Mutations in a nanobody modelled against a Vigna cupin domain protein

A phenylalanine, set beside a glycine in a short loop, was the most distinctive residue of the site examined on the (S)-ureidoglycine aminohydrolase cupin domain-containing protein from Vigna. The site also included two strand tryptophans and a tyrosine near the end of the sequence, which may represent only one domain. All structures and all verdicts on binding came from computation, not experiment.

Target sequence: MSNVIEKLGLKIIRNPPEEMLTELGVRQWTRWSCPPKSFHWIYGFKETCYILEGKVKITIKNESVEIVAGDLVVFPKGMSCTWDILVAVDKHFSYA

Starting nanobody (VHH): QVQLVESGGGLVQAGGSLRLSCAASGSKLRFPLSGWYRQAPGKERELVAAIFTNGRTEYADSVKGRFTISRDNAKNTVYLQMNSLKPEDTAVYYCNFERTGTDPDDDDPGQYWGKGTPVTVSS

The two are predicted to dock like this:
Amino acid sequence: MSNVIEKLGLKIIRNPPEEMLTELGVRQWTRWSCPPKSFHWIYGFKETCYILEGKVKITIKNESVEIVAGDLVVFPKGMSCTWDILVAVDKHFSYA
Amino acid sequence: QVQLVESGGGLVQAGGSLRLSCAASGSKLRFPLSGWYRQAPGKERELVAAIFTNGRTEYADSVKGRFTISRDNAKNTVYLQMNSLKPEDTAVYYCNFERTGTDPDDDDPGQYWGKGTPVTVSS
Repeated sequence: MSNVIEKLGLKIIRNPPEEMLTELGVRQWTRWSCPPKSFHWIYGFKETCYILEGKVKITIKNESVEIVAGDLVVFPKGMSCTWDILVAVDKHFSYA
Repeated sequence: QVQLVESGGGLVQAGGSLRLSCAASGSKLRFPLSGWYRQAPGKERELVAAIFTNGRTEYADSVKGRFTISRDNAKNTVYLQMNSLKPEDTAVYYCNFERTGTDPDDDDPGQYWGKGTPVTVSS
């Protein structure tokens, strides 16, 4: 069963089927990696990313949601948030 | 330590041109994505133009046909040629470089921002 969460303007699809990842072309997207740290991010583009490894707390206006390995996440254009990387992240991403 | 050095802003008459530049100094790190954002008083910061290392470009609709982004990968420098300027283009312009952690020499991924360079277009 797919587990879809819409929270704080994020769309999170937990453990999407491989067929979805293949159809989107996720594994051909740009790779991004980051050790544990905290930073602010401004999304000039909508970003879709697939978390290969890691655990991140995303904070928007004092509310938070956690994203983890196996999540396909959509950050809307114009979003401003804080990333708190708790476990080192490895992901694919694309600007749509 | 990576520093972003901006230049080219200022006051210009409507219809005029400006060329902004932004260089990442003190590093040979590659920046797969770079661009320019702007923020007018009372407005949200918005993307103006972006360029990828493969040459793909993106523009805000309001600047298409008037602005051209380019980059010199060897110098880690991004340029914004702004032609046919309008009073509505008045804003603080910020350069932006993004790094990924997948390059062996890239151990500090993130968004890097200049301090901003003001552009004023008078009528």

Numbering ran sequentially along each chain, without an antibody scheme. The binder's CDR3 lay along the strands bearing target Trp32 and Trp41, while CDR1 and CDR2 met target Phe45 and Tyr95. Every mutation was in the binder, and each variant was built from and compared with the baseline, the best design at that point.

The first variant carried p.Gly110Pro in CDR3, where glycine had only grazed target Trp41. It ranked worse than the starting design. The proline ring settled against target Trp32, Phe39 and Trp41, so the added contacts did not explain the decline.

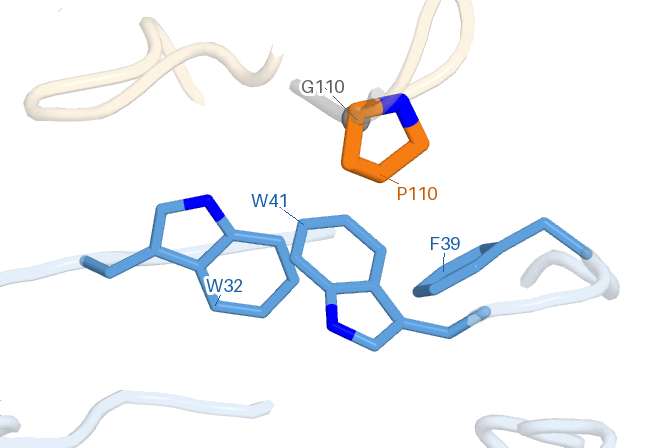
Binder p.Gly110Pro beside target Trp32, Phe39 and Trp41, with the old side chain gray, the new one orange and target residues blue. Dashes in these pictures mark polar contacts in a single prediction; a bond that most other predictions lack is treated as absent in the text.

In CDR2, p.Glu58Ser replaced a glutamate that rested on target Phe45. The variant scored far above the baseline and took its place. Serine kept the Phe45 contact and hydrogen-bonded to the backbone of target Gly44, while binder Leu47 reached target Gly78 and binder Ala50 reached Gly44. A small, neutral hydroxyl side chain probably fitted this loop more closely than a long, charged one.

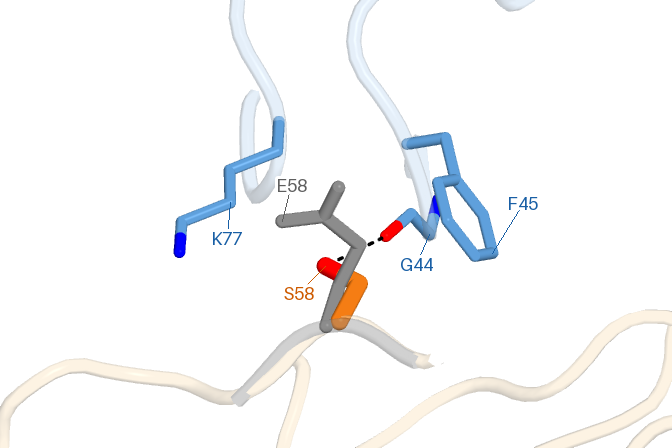
Binder p.Glu58Ser near target Gly44, Phe45 and Lys77, with the old binder superposed on the new pose.

Next, p.Arg56His, p.Tyr59Ile and p.Pro109Gly were combined. In CDR2, Arg56 had lain against target Phe45 and bonded to the target Tyr95 backbone, and the Tyr59 main chain had bonded to target Lys77. In CDR3, Pro109 had touched target Phe39. The combination was expected to reduce affinity greatly. No reliable complex was predicted; lost arginine reach or a looser CDR3 might have contributed, but neither was isolated.

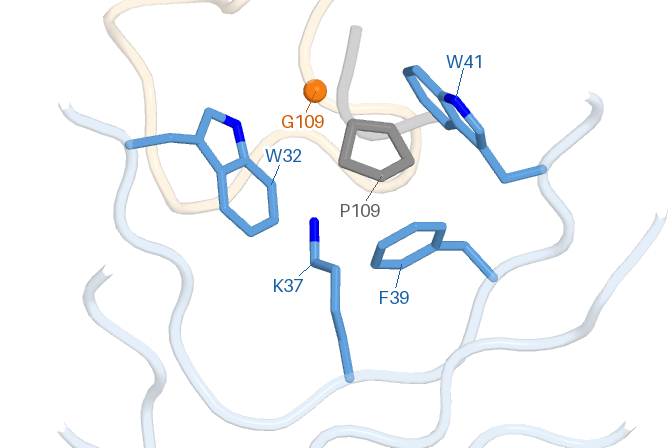
Binder p.Pro109Gly near target Trp32, Lys37, Phe39 and Trp41, with the variant superposed on the baseline pose.

The mutation p.Gln111Asn shortened a CDR3 residue that contacted target Trp41 and hydrogen-bonded to the target Ile42 backbone. This variant ranked far worse. Asparagine still touched Trp41 but lost the bond, suggesting that an amide one methylene shorter could not reach the strand.

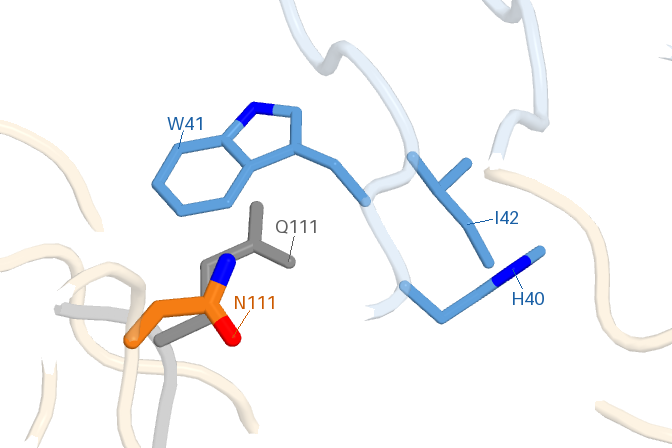
Binder p.Gln111Asn beside target His40, Trp41 and Ile42.

In CDR1, p.Leu33Tyr enlarged a side chain that touched both target Phe45 and Tyr95. The result scored below the baseline. Tyrosine retained only Phe45, perhaps because its rigid ring was too large to sit against both aromatics.

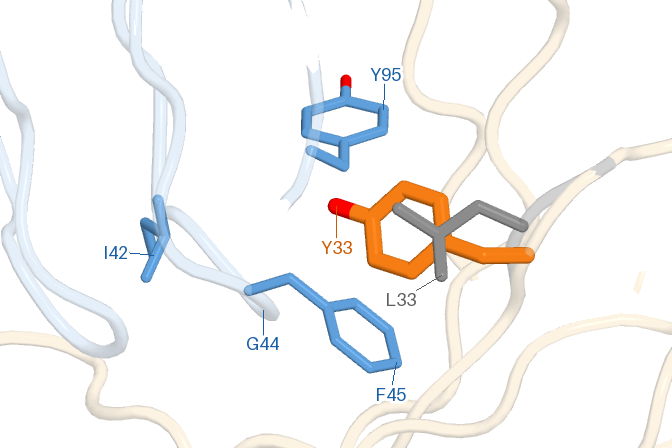
Binder p.Leu33Tyr near target Ile42, Gly44, Phe45 and Tyr95.

Another variant joined p.Phe52Ile, p.Gly101Leu and p.Gln111Met. Phe52 in CDR2 had contacted target Phe45 and Tyr95, Gly101 in CDR3 had brushed target Trp32, and Gln111 had held target Trp41 and the Ile42 backbone. A large reduction in affinity was expected. Isoleucine kept both aromatic partners, leucine met target Ser33, and methionine lay against target Phe39 and Trp41. Binder Tyr37 gained a bond to the Ile42 backbone, while binder Pro109 left Phe39. Methionine lacked glutamine's amide, a plausible cost, although the three effects could not be separated.

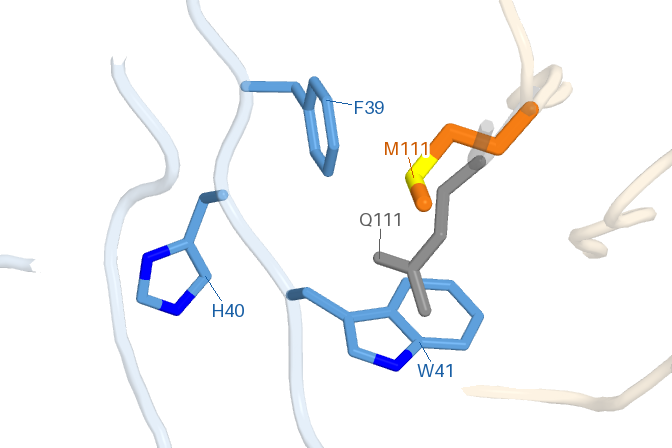
Binder p.Gln111Met near target Phe39, His40 and Trp41, with the old binder superposed on the new pose.

With p.Ser58Phe, an aromatic ring replaced the serine that touched target Phe45 and bonded to the target Gly44 backbone. The variant scored far below the baseline. Phenylalanine touched Phe45 but could not make the bond, and nearby contacts shifted, with binder Ala50 leaving Gly44 and binder Phe52 leaving Phe45. The bulk probably pushed CDR2 out of its close fit.

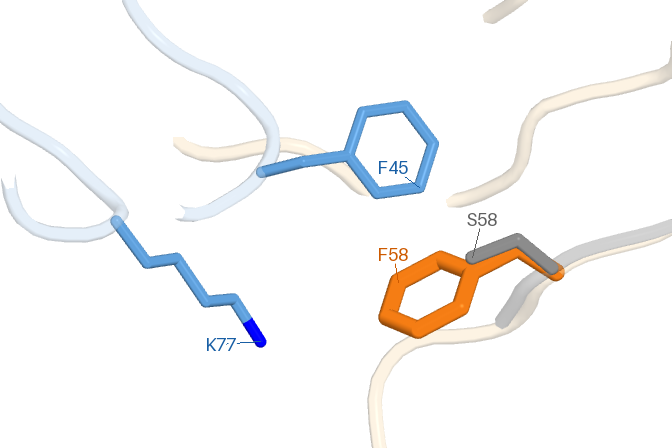
Binder p.Ser58Phe near target Phe45 and Lys77, with the old binder superposed on the new pose.

The neighbouring mutation p.Tyr59Phe removed the hydroxyl from a residue whose main chain bonded to target Lys77. The ranking was essentially unchanged, and the baseline was retained. The bond persisted, consistent with an interaction that did not use the side chain.

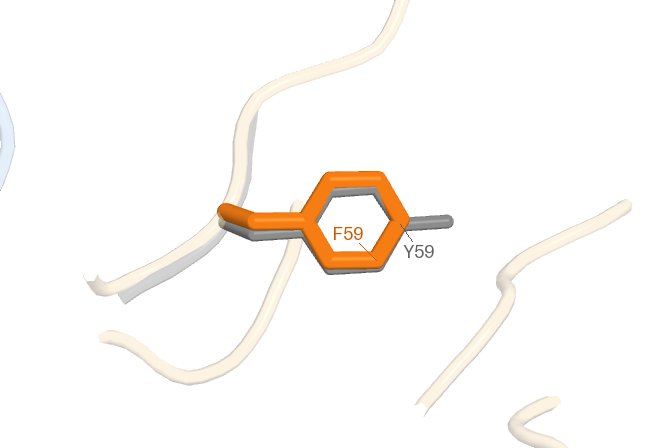
Binder p.Tyr59Phe, with no target residue near enough to be drawn.

The mutations p.Ile51Leu, p.Arg56Asn and p.Gly110Asp were then made together. Ile51 in CDR2 had skimmed target Phe45, Gly110 had skimmed target Trp41, and Arg56 had engaged target Phe45 and the Tyr95 backbone. The variant ranked far worse. Its placement on the target was uncertain, leaving a shortened position 56 and a charge beside the tryptophan as possible causes.

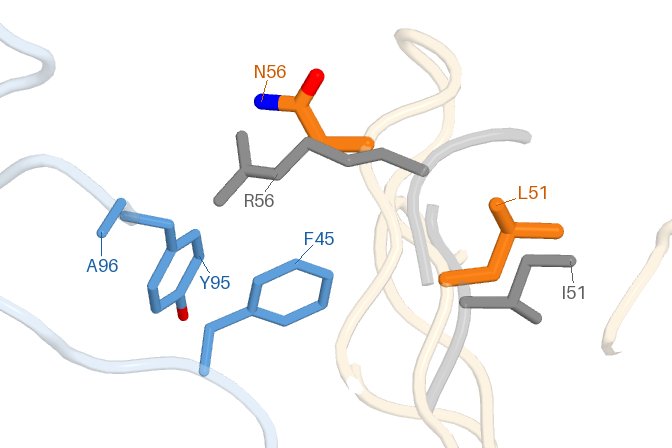
Binder p.Arg56Asn and p.Ile51Leu near target Phe45, Tyr95 and Ala96.

A further variant combined p.Arg56Asn with p.Glu98Asp and p.Asp106Lys in CDR3. Besides the arginine's contacts, these affected Glu98, which touched target Trp41 and hydrogen-bonded to target Tyr95, and Asp106, which lightly contacted target Lys37. The set was expected to reduce affinity sharply. Again no dependable binding geometry emerged. Two side chains bonded to Tyr95 had been shortened and a positive charge placed near Lys37, any of which might have mattered.

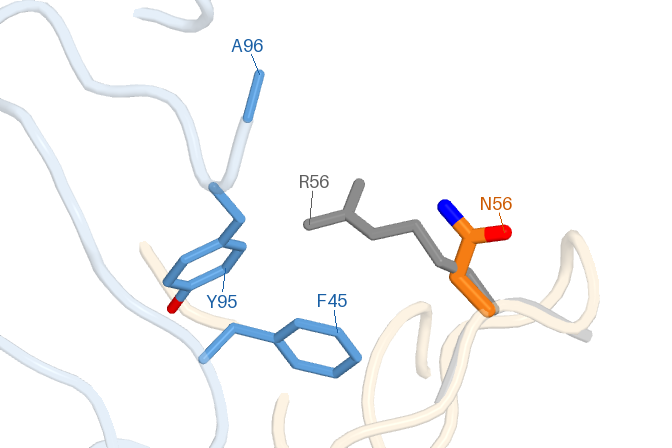
Binder p.Arg56Asn near target Phe45, Tyr95 and Ala96, with the variant superposed on the baseline pose.

The mutation p.Leu33Val trimmed the CDR1 residue touching target Phe45 and Tyr95. It scored about level with the baseline and was not kept. Valine preserved both contacts, which apparently sufficed. Other shifts, including new bonds from binder Tyr37 to target Ile42 and from binder Thr100 to target Trp32, brought no net gain.

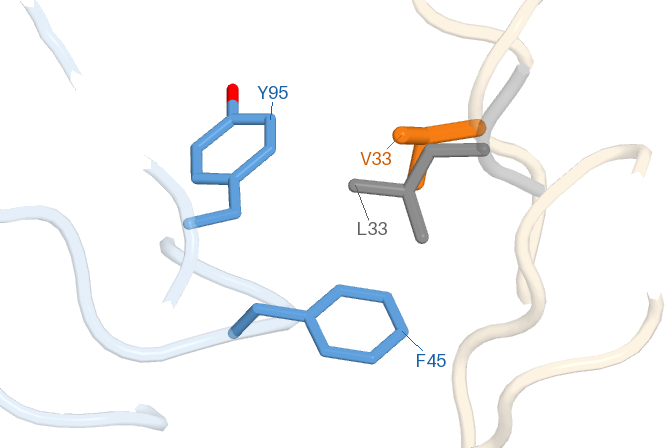
Binder p.Leu33Val beside target Phe45 and Tyr95.

Then p.Leu33Gln, p.Thr57Ser and p.Ser58Tyr were introduced together. All three original residues had contacted target Phe45, Thr57 only faintly; Leu33 had also touched target Tyr95, and Ser58 had bonded to target Gly44. The variant fell far below the baseline in score. It could not be positioned with confidence. Given the earlier phenylalanine result, the ring at position 58 was a likely, though unproven, cause.

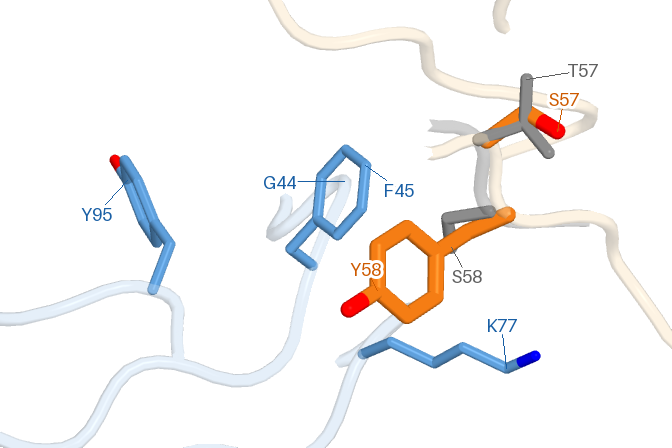
Binder p.Ser58Tyr and p.Thr57Ser near target Gly44, Phe45, Lys77 and Tyr95, with the variant superposed on the baseline pose.

The next variant comprised p.Phe52Leu, p.Pro104Val and p.Gly110Pro. Phe52 had rested against target Phe45 and Tyr95, Pro104 in CDR3 had no consistent partner, and Gly110 had grazed target Trp41. It ranked better, and all three mutations entered the baseline. Leucine kept both aromatic contacts, valine brushed target Pro35, and proline met target Trp32, Phe39 and Trp41. Binder Thr102 and Asp108 gained main-chain bonds to target Ser33 and Lys37, respectively, and binder Tyr37 bonded to the target Ile42 backbone. Binder Gln111 and Trp113 left Ile42, and binder Pro109 left Phe39. CDR3 seemed to have reseated along the strands, but no single mutation could be credited. Since p.Gly110Pro alone had ranked worse in the starting design, its effect may have depended on context.

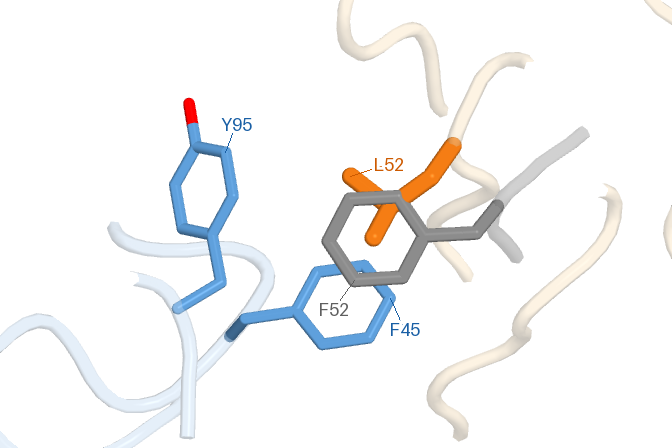
Binder p.Phe52Leu beside target Phe45 and Tyr95.

On this baseline, p.Asp106Glu lengthened a CDR3 residue whose main chain now bonded to target Lys37. The mutation was expected to enhance affinity and was carried forward. The bond remained, and binder Arg99 gained side-chain contact and a main-chain bond with target Trp32. This came despite a lost bond between binder Thr102 and target Ser33 and the approach of binder Glu98 to the like-charged target Glu47. The benefit was probably indirect, through adjustment of the loop.

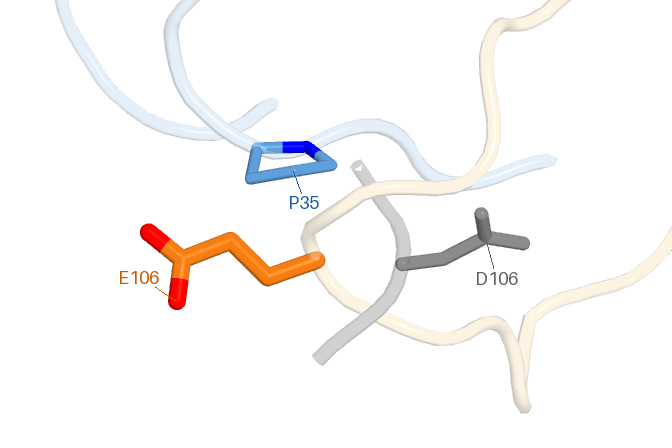
Binder p.Asp106Glu near target Pro35.

The mutation p.Thr102Tyr replaced a CDR3 threonine nestled against target Arg31, Trp32 and Ser33. The variant ranked worse. Tyrosine made only glancing contact with Arg31 and Trp32, and binder Arg99 lost its hold on Trp32, suggesting that the ring lifted the loop off the strand.

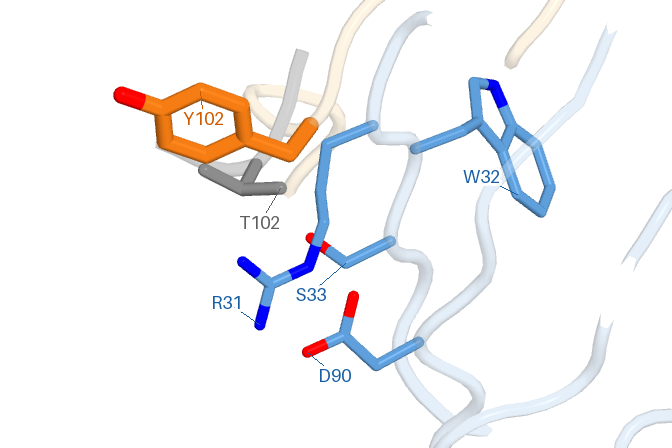
Binder p.Thr102Tyr near target Arg31, Trp32, Ser33 and Asp90.

With p.Leu33Glu, a charge entered the CDR1 position touching target Phe45 and Tyr95. Little change in affinity was expected, and the baseline stood. Glutamate kept both contacts and hydrogen-bonded to Tyr95, while binder Thr100 lost target Thr30 and Phe93. Gains and losses may have cancelled.

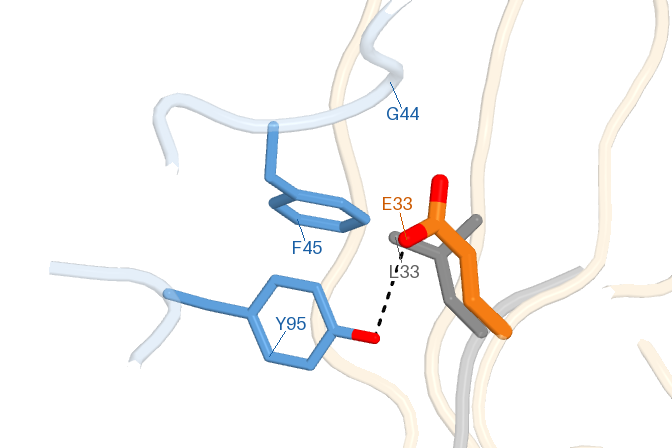
Binder p.Leu33Glu near target Gly44, Phe45 and Tyr95.

Another combination comprised p.Arg56Lys, p.Thr102Tyr and p.Gln111Asn. Arg56 had engaged target Phe45 and the Tyr95 backbone, Thr102 had lain along target Arg31 to Ser33, and Gln111 had touched target Trp41 while now bonding to the target His40 backbone. The variant scored below the baseline. Lysine kept Phe45 and bonded to the target Ala96 backbone instead, tyrosine retained only Arg31, asparagine retained only Trp41, and binder Arg99 again left target Trp32. The latter two mutations had each ranked worse alone and could account for the decline, leaving the lysine's effect unresolved.

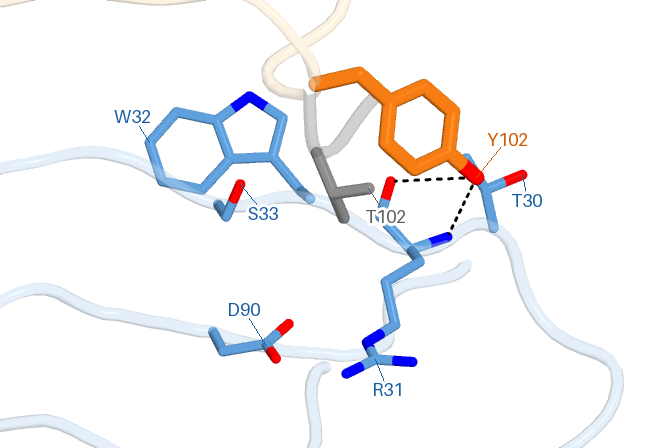
Binder p.Thr102Tyr near target Thr30, Arg31, Trp32, Ser33 and Asp90.

The best design overall carried p.Phe52Leu, p.Glu58Ser, p.Pro104Val, p.Asp106Glu and p.Gly110Pro. It ranked far better than the starting nanobody, and its interface was predicted with confidence.

Final nanobody: QVQLVESGGGLVQAGGSLRLSCAASGSKLRFPLSGWYRQAPGKERELVAAILTNGRTSYADSVKGRFTISRDNAKNTVYLQMNSLKPEDTAVYYCNFERTGTDVDEDDPPQYWGKGTPVTVSS

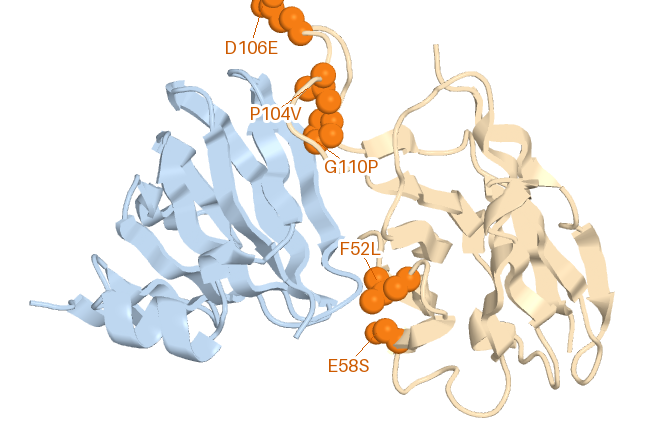
The final complex, with the target pale blue, the binder pale orange and side chains differing from the start shown as orange spheres.

At the target's Gly44 and Phe45 loop, the predictions favored a small hydrogen-bonding serine at binder position 58, rather than glutamate or an aromatic ring. Binder position 33 suited a side chain that touched both target Phe45 and Tyr95: leucine, valine and glutamate served about equally, whereas tyrosine ranked worse. Binder Leu52 and Arg56 engaged the same pair. A long, basic residue at 56 appeared the safer choice, although that position was never varied alone.

Along the target's strands, the predictions favored a close-lying CDR3, with main-chain bonds to target Arg31, Trp32, Ser33 and Lys37. They preferred compact threonine to tyrosine at binder position 102, glutamate to aspartate at 106, and at 111 a glutamine long enough to reach the backbone beside target Trp41. Binder Pro110 filled the space among target Trp32, Phe39 and Trp41, but was favored only in combination. The changes most clearly to avoid were large rings at binder positions 33, 58 and 102, and a shortened amide at 111.